# Reading an Antibody Interface on a RelE-Family Toxin

A helical tyrosine is a good place to start reading this site. It offers a flat aromatic face with a polar tip, and three light-chain residues of the starting antibody gather on it. The target is a RelE-family toxin of a bacterial toxin-antitoxin system, from Bacteroidales.

Target sequence: MNYSITTSSYFDVAAKKLAKKYPSFKDDLVNFGKSLLENPKQGTELAPGIRKIRMAIKSKGKGKSGGARVITYNFITHEMDGEIVLLLIYDKEDASTAKVNVLKEIIKEEGYPIQ

Starting antibody, heavy-chain and light-chain variable domains: VH: EVQLQESGPSLVKPSQTLSLTCSVTGDSVTSGFWSWIRKFPGNKLEYMGYISYDGSTYYHPSLKSRISITRDTSKNQYYLQLNSVTTEDTATYYCASSGQRVWGAGTTVTVSS VL: DIVLTQSPATLSVTPGDSVSLSCRASQSVGLLLHWYQQKSHESPRLLIKYADILESGIPSRFSGSGSGTDFTLSINSVETEDFGMYFCQQLQQQPYTFGGGTKLEIK

The predicted pose of the binder on its target:
Amino acid sequence: MNYSITTSSYFDVAAKKLAKKYPSFKDDLVNFGKSLLENPKQGTELAPGIRKIRMAIKSKGKGKSGGARVITYNFITHEMDGEIVLLLIYDKEDASTAKVNVLKEIIKEEGYPIQ
Amino acid sequence: EVQLQESGPSLVKPSQTLSLTCSVTGDSVTSGFWSWIRKFPGNKLEYMGYISYDGSTYYHPSLKSRISITRDTSKNQYYLQLNSVTTEDTATYYCASSGQRVWGAGTTVTVSS
Amino acid sequence: DIVLTQSPATLSVTPGDSVSLSCRASQSVGLLLHWYQQKSHESPRLLIKYADILESGIPSRFSGSGSGTDFTLSINSVETEDFGMYFCQQLQQQPYTFGGGTKLEIK
């Protein structure tokens, strides 16, 4: 299974803000992306294809549990190919997880297929 | 280009059922989320609920005992039914597409004896 | 429910002025906040999605900023067609709630 990683418009805005707040963030995100490609099914499954994954922010100093949360959406694009969307990211201290139906609405509004 | 148009009565008596139709063009009611929103006198907006692409619904908790949102996929329409109305249900009613990107023109409904 | 408080309730300006409209949430909504414009006798129009992404077809004089609980809609050099009501809406949790609105009017 060959996965590629893409980002939603929400994720891009949120990531830019976190990168300004935390000096390590860009490197942390690169390492997170590598981990995600090695294990696409990590974290907690909230609904089919929708997962919540902990990401450490090294300059925050609180490990994975005290870092960021990334919501991902995985879907198949072709027989052996898939896409992992980084749908949302938030600092654990700034927000809680949106409800599954809200996440599905975001997926649809961003133009991704619903499984 | 997605367009939505509300239709239905402009006057409903207390205790009756308010029934509205949203006609959708440029997209399918089986693709996305289709909502009803109302605006009270005094500019207060309330999100009433939706019907999703697969027919599942969400209703505002304060309306849950009286509201029904349904669809007819062959007509590409979806509907609002609000039972047991009172004068407090007087509002302009809008239908809207996913993310409230596109709104209908709105229809004003007065509940009065 | 998440309460959105918009201020000021009314903002009187001359065309060409730059203005900022505030929306404050009773709890964090992250970036899940939209801004709408509603002119007299029209339906609402989406201006800004996810706090700061300009909707297609909306003039670049509109911009959004903020996250969490404090959000701002900015209009750089107000034009005569900009007068009307402005609403924020949170989509962090159901029920989705709207602010009470800011009326932008000519001075």

Residues are numbered sequentially along each chain. The tyrosine is target Y10, and light-chain L31, L32 and Y50 lie against it. Nearby, target K17 pairs with light-chain D52. The heavy-chain mostly covers a second helical stretch, rich in charge, that includes K104, E105, K108 and E109. Light-chain Y96 also reaches E105, while light-chain Q92 meets the loop at S96.

Structures and outcomes here are computed estimates of interface quality; no experiment stands behind them. Each mutant is compared with the baseline, the best design so far, and replaces it only when predicted to be better.

## Light-chain Y50I

Y50, in CDR-L2, rests its ring against target Y10. The edit puts a branched aliphatic side chain there instead.

The predicted binding outcome for Y50I, with the starting design as the point of comparison, is a large loss, so the baseline stays. The model finds no reliable placement for I50. The likely reason is the missing aromatic ring, a natural partner for Y10.

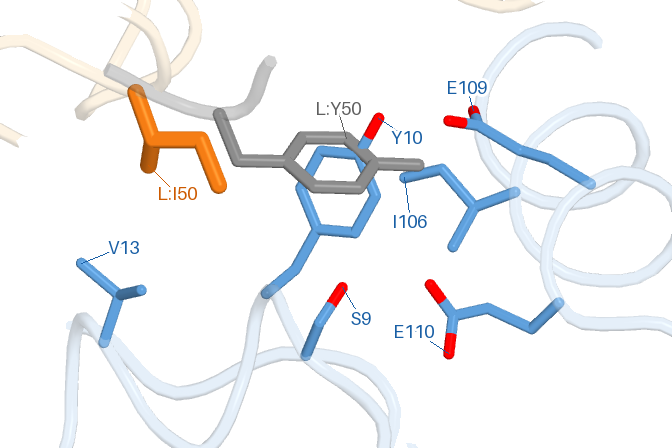
Light-chain Y50I, with the old side chain in gray, the new one in orange and target residues S9, Y10, V13, I106, E109 and E110 in blue. Each close-up shows one of several predicted models, with close polar atoms joined by dashes; the text goes by what most predictions agree on, which may be fewer bonds.

## Light-chain Q92F

Q92, in CDR-L3, uses its side chain to hydrogen-bond the backbone of target S96. Phenylalanine cannot make that bond, but it is larger and nonpolar.

Against the target, the Q92F mutant is predicted to perform far better than the baseline, and it becomes the new baseline. F92 now lies against A98. Elsewhere, heavy-chain Y53 gains contact with K108 and light-chain Y50 with S9, while heavy-chain S31 loses its hydrogen bond to K108. Contact with A98 probably repays the lost polar bond.

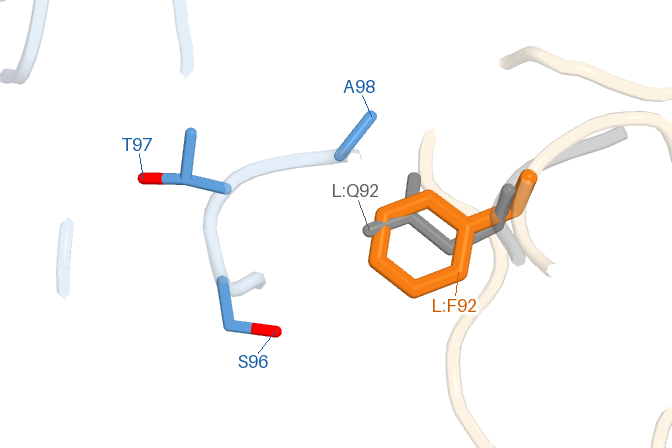
Light-chain Q92F beside target residues S96, T97 and A98.

## Light-chain L32D with L91I

Two edits arrive together. L32, in CDR-L1, contacts target Y10 and I106; L91, in CDR-L3, only grazes V102. The first edit introduces a negative charge, and the second merely reshapes an aliphatic side chain.

Binding of the target after this pair is predicted to deteriorate sharply, and the baseline is retained. Neither new residue has a trustworthy modelled position. A charge set against nonpolar surface is the likelier culprit, but the pair does not separate the two effects.

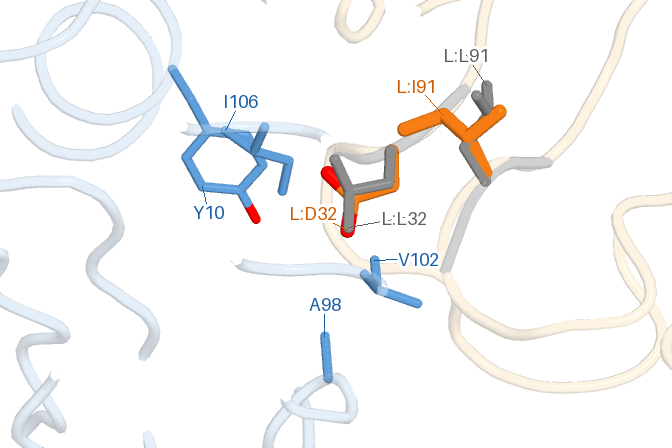
Light-chain L32D and L91I, laid onto the earlier design's pose, near target Y10, A98, V102 and I106.

## Light-chain G30L

G30, in CDR-L1, has no side chain and makes only marginal contact with target Y10. Leucine adds nonpolar bulk.

With G30L, the predicted hold of the binder on the target tightens, and the edit is carried forward. L30 reaches Y90, D94 and A95, though light-chain Y50 gives up its contact with S9. The new nonpolar contact area probably accounts for the gain.

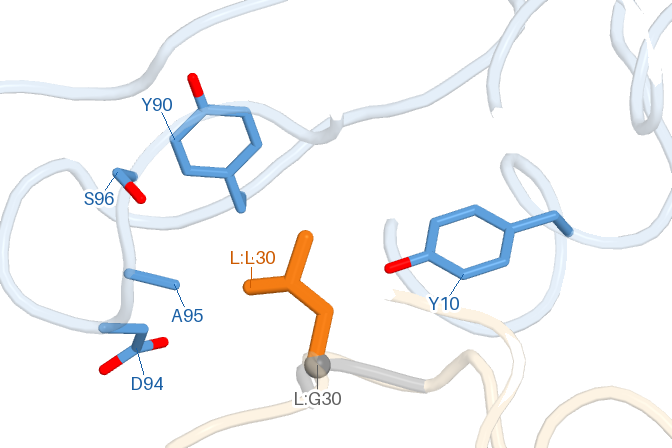
Light-chain G30L with target residues Y10, Y90, D94, A95 and S96.

## Heavy-chain F33R

F33, in CDR-H1, sits against target K104, E105 and K108. Arginine exchanges its aromatic ring for a long, positively charged side chain.

Relative to the baseline, F33R probably binds much worse, by prediction, and is set aside. R33 has no dependable modelled placement. Although E105 could attract it, the two lysines carry the same charge as arginine, and repulsion is a reasonable inference.

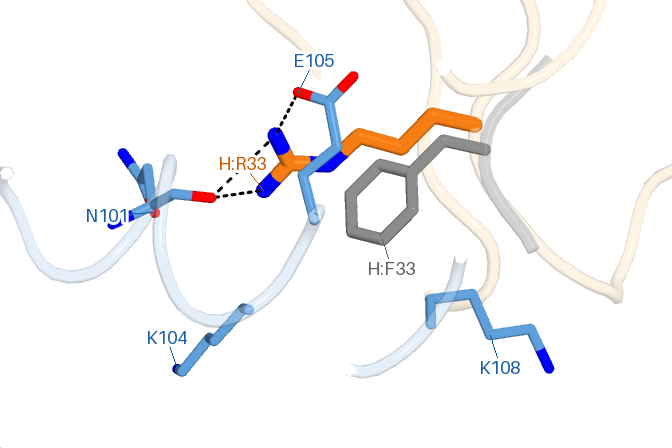
Heavy-chain F33R near target residues N101, K104, E105 and K108.

## Light-chain L30F

This mutant revisits position 30, where L30 touches target Y90, D94 and A95. Phenylalanine is also nonpolar, but bulkier and aromatic.

The predicted binding outcome for L30F, with the baseline as the point of comparison, is a large loss; leucine stays. F30 gains contact with Y10 and L88 and keeps Y90 and A95. Yet light-chain S28 loses its hydrogen bond to the backbone of D94, and L31 loses its backbone hydrogen bond to Y10. The larger ring probably disturbs its neighbours more than its own contacts repay.

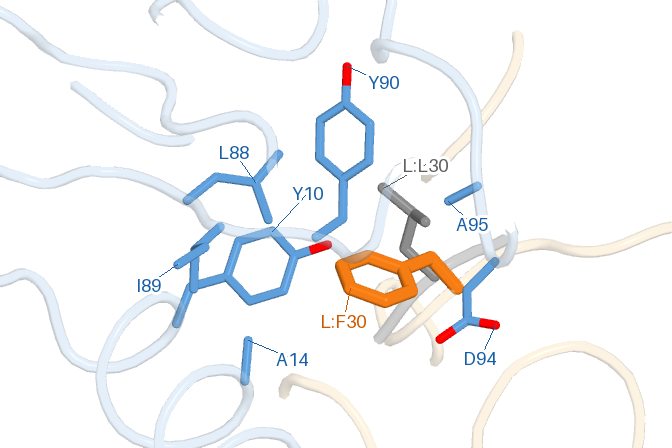
Light-chain L30F among target residues Y10, A14, L88, I89, Y90, D94 and A95.

## Light-chain D52E with E55M

Both edits lie in CDR-L2. D52 touches target V13 and forms a salt bridge with K17; E55 has no steady target contact. Glutamate keeps the acid one carbon farther out, while methionine removes a charge.

Against the target, this double mutant is predicted to perform better than the baseline, and both edits are kept. E52 preserves both contacts of D52, and M55 still has none. Light-chain K49, in the framework, gains a salt bridge with E110. The contacts do not show which edit deserves the credit.

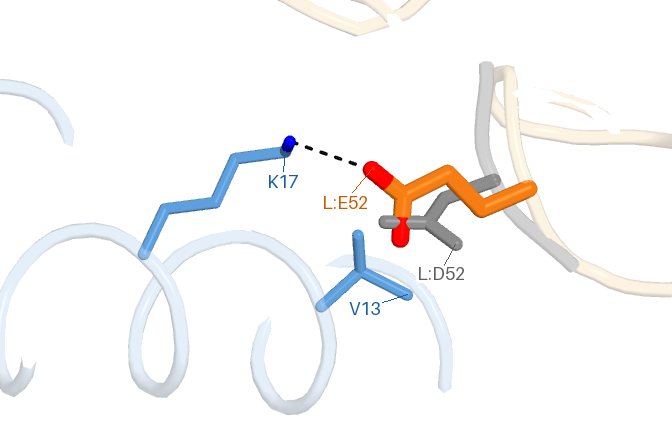
Light-chain D52E with target residues V13 and K17.

## Light-chain F92L

F92 now touches target T97 and A98. Leucine remains nonpolar but is smaller and has no ring.

Binding after F92L is predicted to remain comparable, so the baseline does not change. L92 contacts S96 and A98, and light-chain Y50 gains contact with E110. Retained contact with A98 may explain why the ring is not essential.

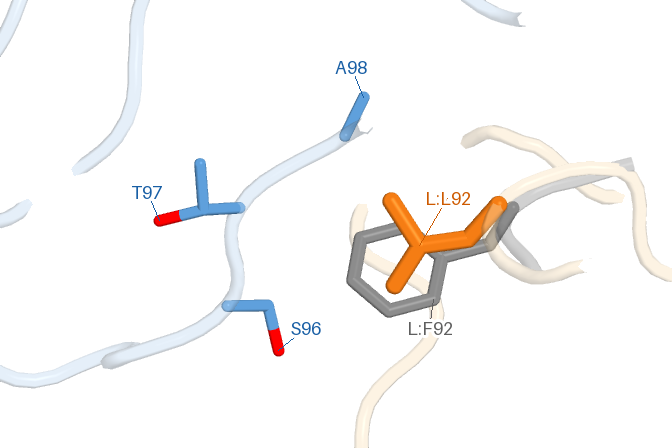
Light-chain F92L beside target residues S96, T97 and A98.

## Heavy-chain R101Y

R101, in CDR-H3, forms a salt bridge with target E109 in the starting design, but in the current baseline it hardly meets that residue. Tyrosine removes the positive charge and adds a ring.

With R101Y, the predicted hold of the binder on the target is essentially unchanged, and R101 stays. Y101 does lie against E109, and heavy-chain G99 adds a backbone hydrogen bond to it. These extra contacts at one glutamate bring no predicted advantage.

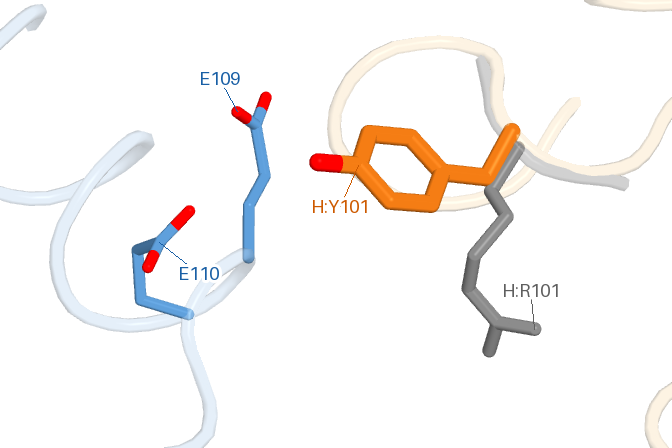
Heavy-chain R101Y near target residues E109 and E110.

## Light-chain L31Y

L31, in CDR-L1, touches target Y10, V13, A14 and K17, and its backbone hydrogen-bonds Y10. Tyrosine is larger and carries a polar group.

Relative to the baseline, L31Y probably binds much worse, according to the prediction, and is not adopted. Y31 still contacts V13, A14 and K17, but both links to Y10 disappear. The added size probably costs the chain its fit against that tyrosine.

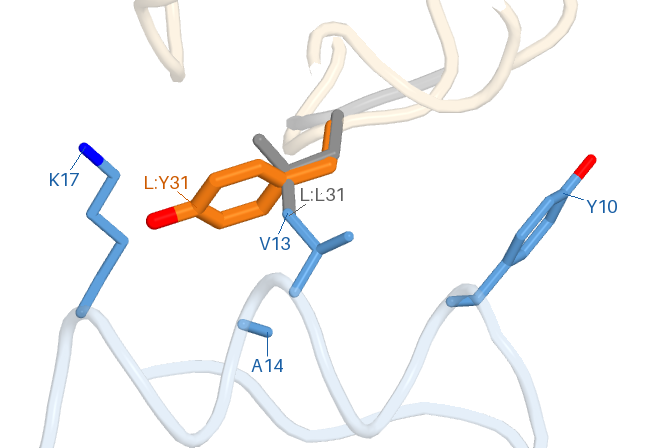
Light-chain L31Y with target residues Y10, V13, A14 and K17.

## Heavy-chain S31G with light-chain Y50L

Heavy-chain S31, in CDR-H1, has slight contact with target K108. Light-chain Y50 lies on Y10 and now hydrogen-bonds E110. The edits remove one small polar side chain and replace a tyrosine with leucine.

The predicted binding outcome, against the baseline, is a loss, and neither edit is kept. L50 touches S9 and Y10, while G31 still makes only slight contact. Also gone are the L31 backbone bond to Y10, heavy-chain Y53's contact with K108 and F92's with T97. Loss of the aromatic ring at light-chain 50 is a plausible cause, but the edits are not isolated.

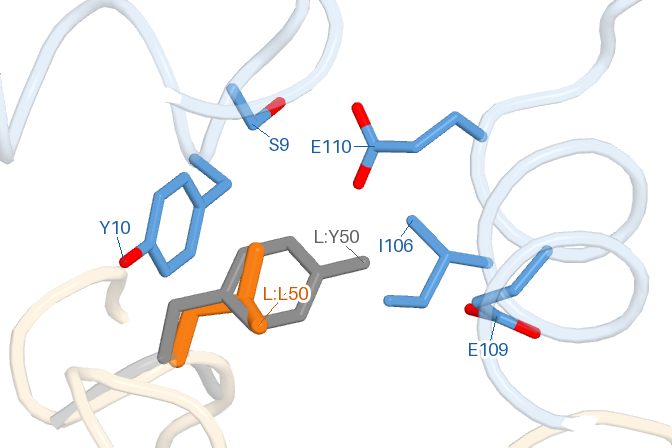
Light-chain Y50L near target residues S9, Y10, I106, E109 and E110.

## Light-chain Y96I

Y96, in CDR-L3, contacts target V102 and E105 and hydrogen-bonds E105. Isoleucine has neither ring nor polar group.

Against the target, Y96I is predicted to perform worse than the baseline, so Y96 remains. I96 has no steady target contact. Heavy-chain S31 gains a hydrogen bond to K108, but heavy-chain F33 and Y53 lose contact with K108, and Y50 with E105. Isoleucine cannot replace the hydrogen bond to E105, a likely part of the cost.

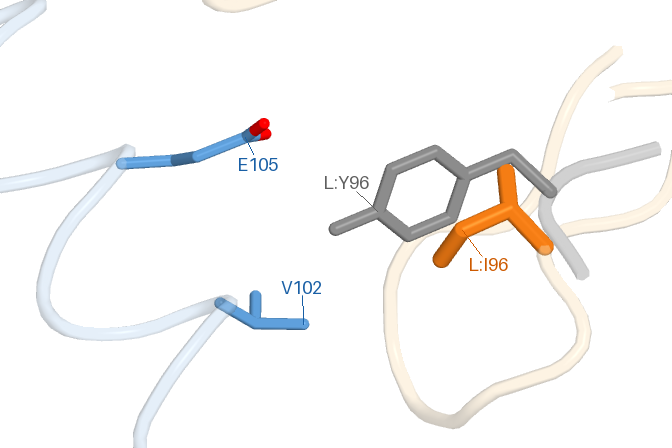
Light-chain Y96I beside target residues V102 and E105.

## Light-chain Y96W

The same tyrosine now becomes tryptophan, which keeps an aromatic side chain but is larger.

Binding of the target after Y96W is predicted to deteriorate, and the baseline stands. W96 still touches V102 and E105 but loses the hydrogen bond to E105. Heavy-chain Y50 also leaves E105, and light-chain Y50 loses its bond to E110. Aromatic contact alone seems insufficient here.

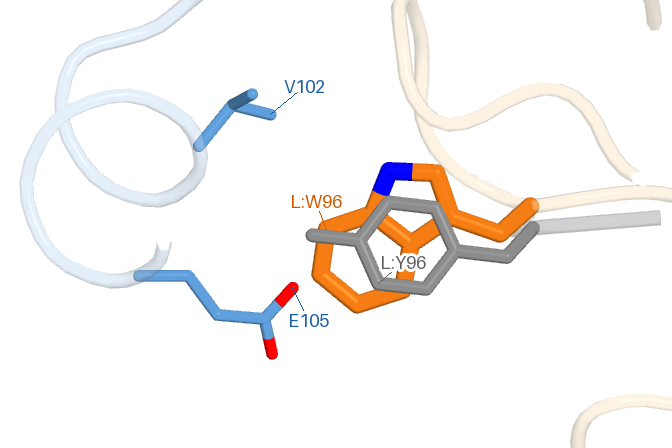
Light-chain Y96W beside target residues V102 and E105.

## Heavy-chain F33Y with light-chain L32I

F33 covers target K104, E105 and K108; L32 touches Y10 and I106. Tyrosine adds a hydroxyl to the first ring, and isoleucine reshapes the second side chain without adding polarity.

With both edits, the predicted hold is about the same, and neither is carried forward. Y33 keeps all three contacts, while I32 keeps Y10 but loses I106. Both replacements preserve the broad character of the originals, which probably explains the tolerance.

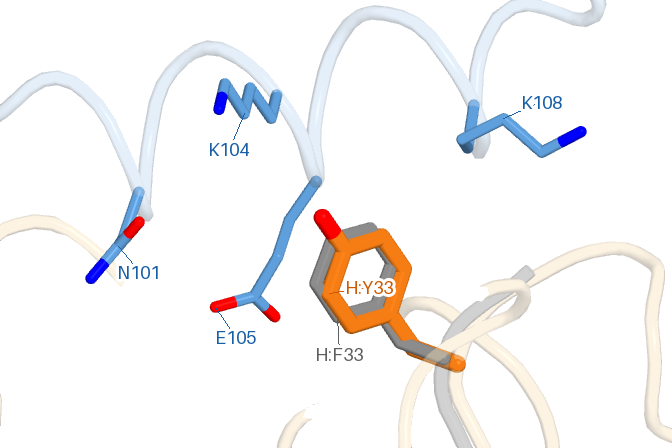
Heavy-chain F33Y with target residues N101, K104, E105 and K108.

## Heavy-chain Y50Q with light-chain F92L

Heavy-chain Y50, in CDR-H2, rests on target E105, and light-chain F92 touches T97 and A98. Glutamine is polar and uncharged; leucine returns at position 92.

Relative to the baseline, this pair probably binds the same, by prediction, and the baseline is kept. Q50 hydrogen-bonds E105, and L92 keeps A98. Light-chain S28 adds a backbone hydrogen bond to S96, and Q94 a hydrogen bond to N101. A polar link to E105 may stand in for the tyrosine's contact.

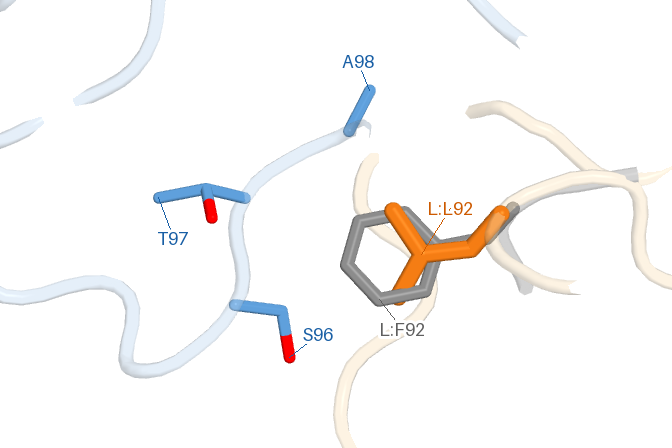
Light-chain F92L, from the paired mutant, beside target residues S96, T97 and A98.

## Heavy-chain G32S with light-chain Y50F

Heavy-chain G32, in CDR-H1, makes faint contact with target K108. Light-chain Y50 lies on Y10 and hydrogen-bonds E110. Phenylalanine keeps the ring but drops the hydroxyl.

The predicted binding outcome, against the baseline, is a wash; neither edit is adopted. F50 still covers Y10 without the bond to E110. S32 adds little, though heavy-chain S31 gains a backbone hydrogen bond to K108. The ring probably matters more than the hydroxyl at light-chain 50.

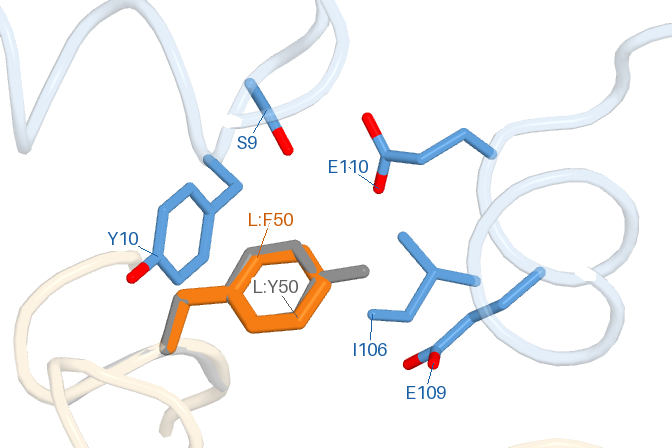
Light-chain Y50F near target residues S9, Y10, I106, E109 and E110.

## Heavy-chain R101V with light-chain L91V

R101 and L91 have only marginal contacts, with target E109 and V102 respectively. Valine is small and nonpolar at both positions.

Against the target, this mutant is predicted to perform on par with the baseline, which stays in place. Both valines keep the same marginal contacts, though light-chain Y50 loses its bond to E110. Side chains that contribute little can probably be exchanged cheaply.

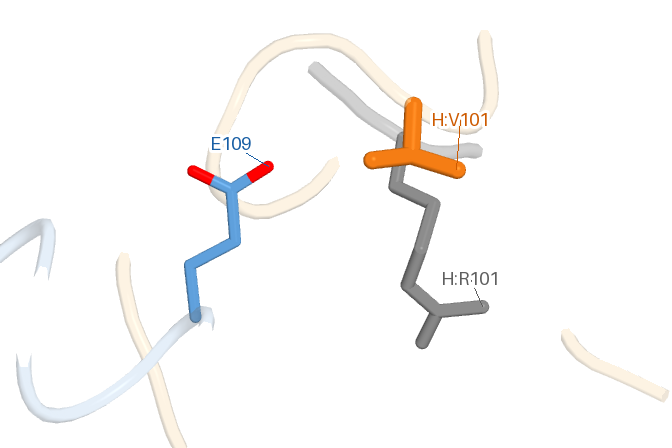
Heavy-chain R101V near target residue E109.

## Light-chain F92K

F92 touches target T97 and A98. Lysine brings a positive charge at the end of a flexible carbon chain.

Binding after F92K is predicted to remain comparable, and F92 is retained. K92 keeps contact with A98 but not T97. Its carbon chain can probably supply the nonpolar contact that phenylalanine and leucine also make.

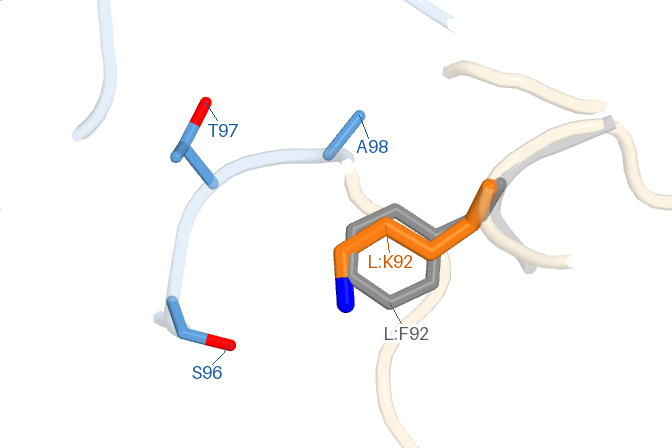
Light-chain F92K beside target residues S96, T97 and A98.

## The Final Design

The best design carries four light-chain edits: G30L, D52E, E55M and Q92F. It is predicted to bind far better than the starting antibody.

Final antibody, heavy-chain and light-chain variable domains: VH: EVQLQESGPSLVKPSQTLSLTCSVTGDSVTSGFWSWIRKFPGNKLEYMGYISYDGSTYYHPSLKSRISITRDTSKNQYYLQLNSVTTEDTATYYCASSGQRVWGAGTTVTVSS VL: DIVLTQSPATLSVTPGDSVSLSCRASQSVLLLLHWYQQKSHESPRLLIKYAEILMSGIPSRFSGSGSGTDFTLSINSVETEDFGMYFCQQLFQQPYTFGGGTKLEIK

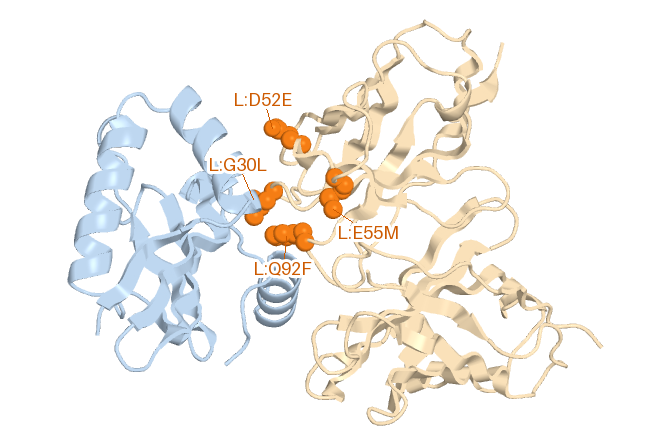
The whole final complex, with the target in pale blue, the binder in pale orange and the side chains that differ from the start as orange spheres.

## What This Target Wants from a Binder

The predictions favor a light-chain surface shaped around target Y10. Light-chain position 50 wants an aromatic ring: phenylalanine holds level in a paired mutant, isoleucine fails alone, and leucine fares worse in a pair. Position 31 favors leucine over tyrosine. Position 30 rewards leucine but not the bulkier phenylalanine. Position 32 appears to want a nonpolar side chain, though both of its edits came with others.

Near target K17, an acid at light-chain 52 keeps a salt bridge; the benefit of glutamate over aspartate remains unproven because E55M came with it. At position 92, phenylalanine, leucine and lysine all keep contact with A98 and score alike in prediction, so contact there seems to matter more than one exact side chain.

Around E105, light-chain Y96 is best left alone: isoleucine and tryptophan both lose its hydrogen bond and are predicted to bind worse. Heavy-chain 33 favors an aromatic residue between the lysines, and arginine is the choice to avoid. Heavy-chain 50 appears to accept tyrosine or glutamine, while heavy-chain 101 seems permissive.

The wider lesson is to judge a contact by what accompanies it. A new contact can come with the loss of better ones, and a lost hydrogen bond can be repaid by a well-placed nonpolar side chain.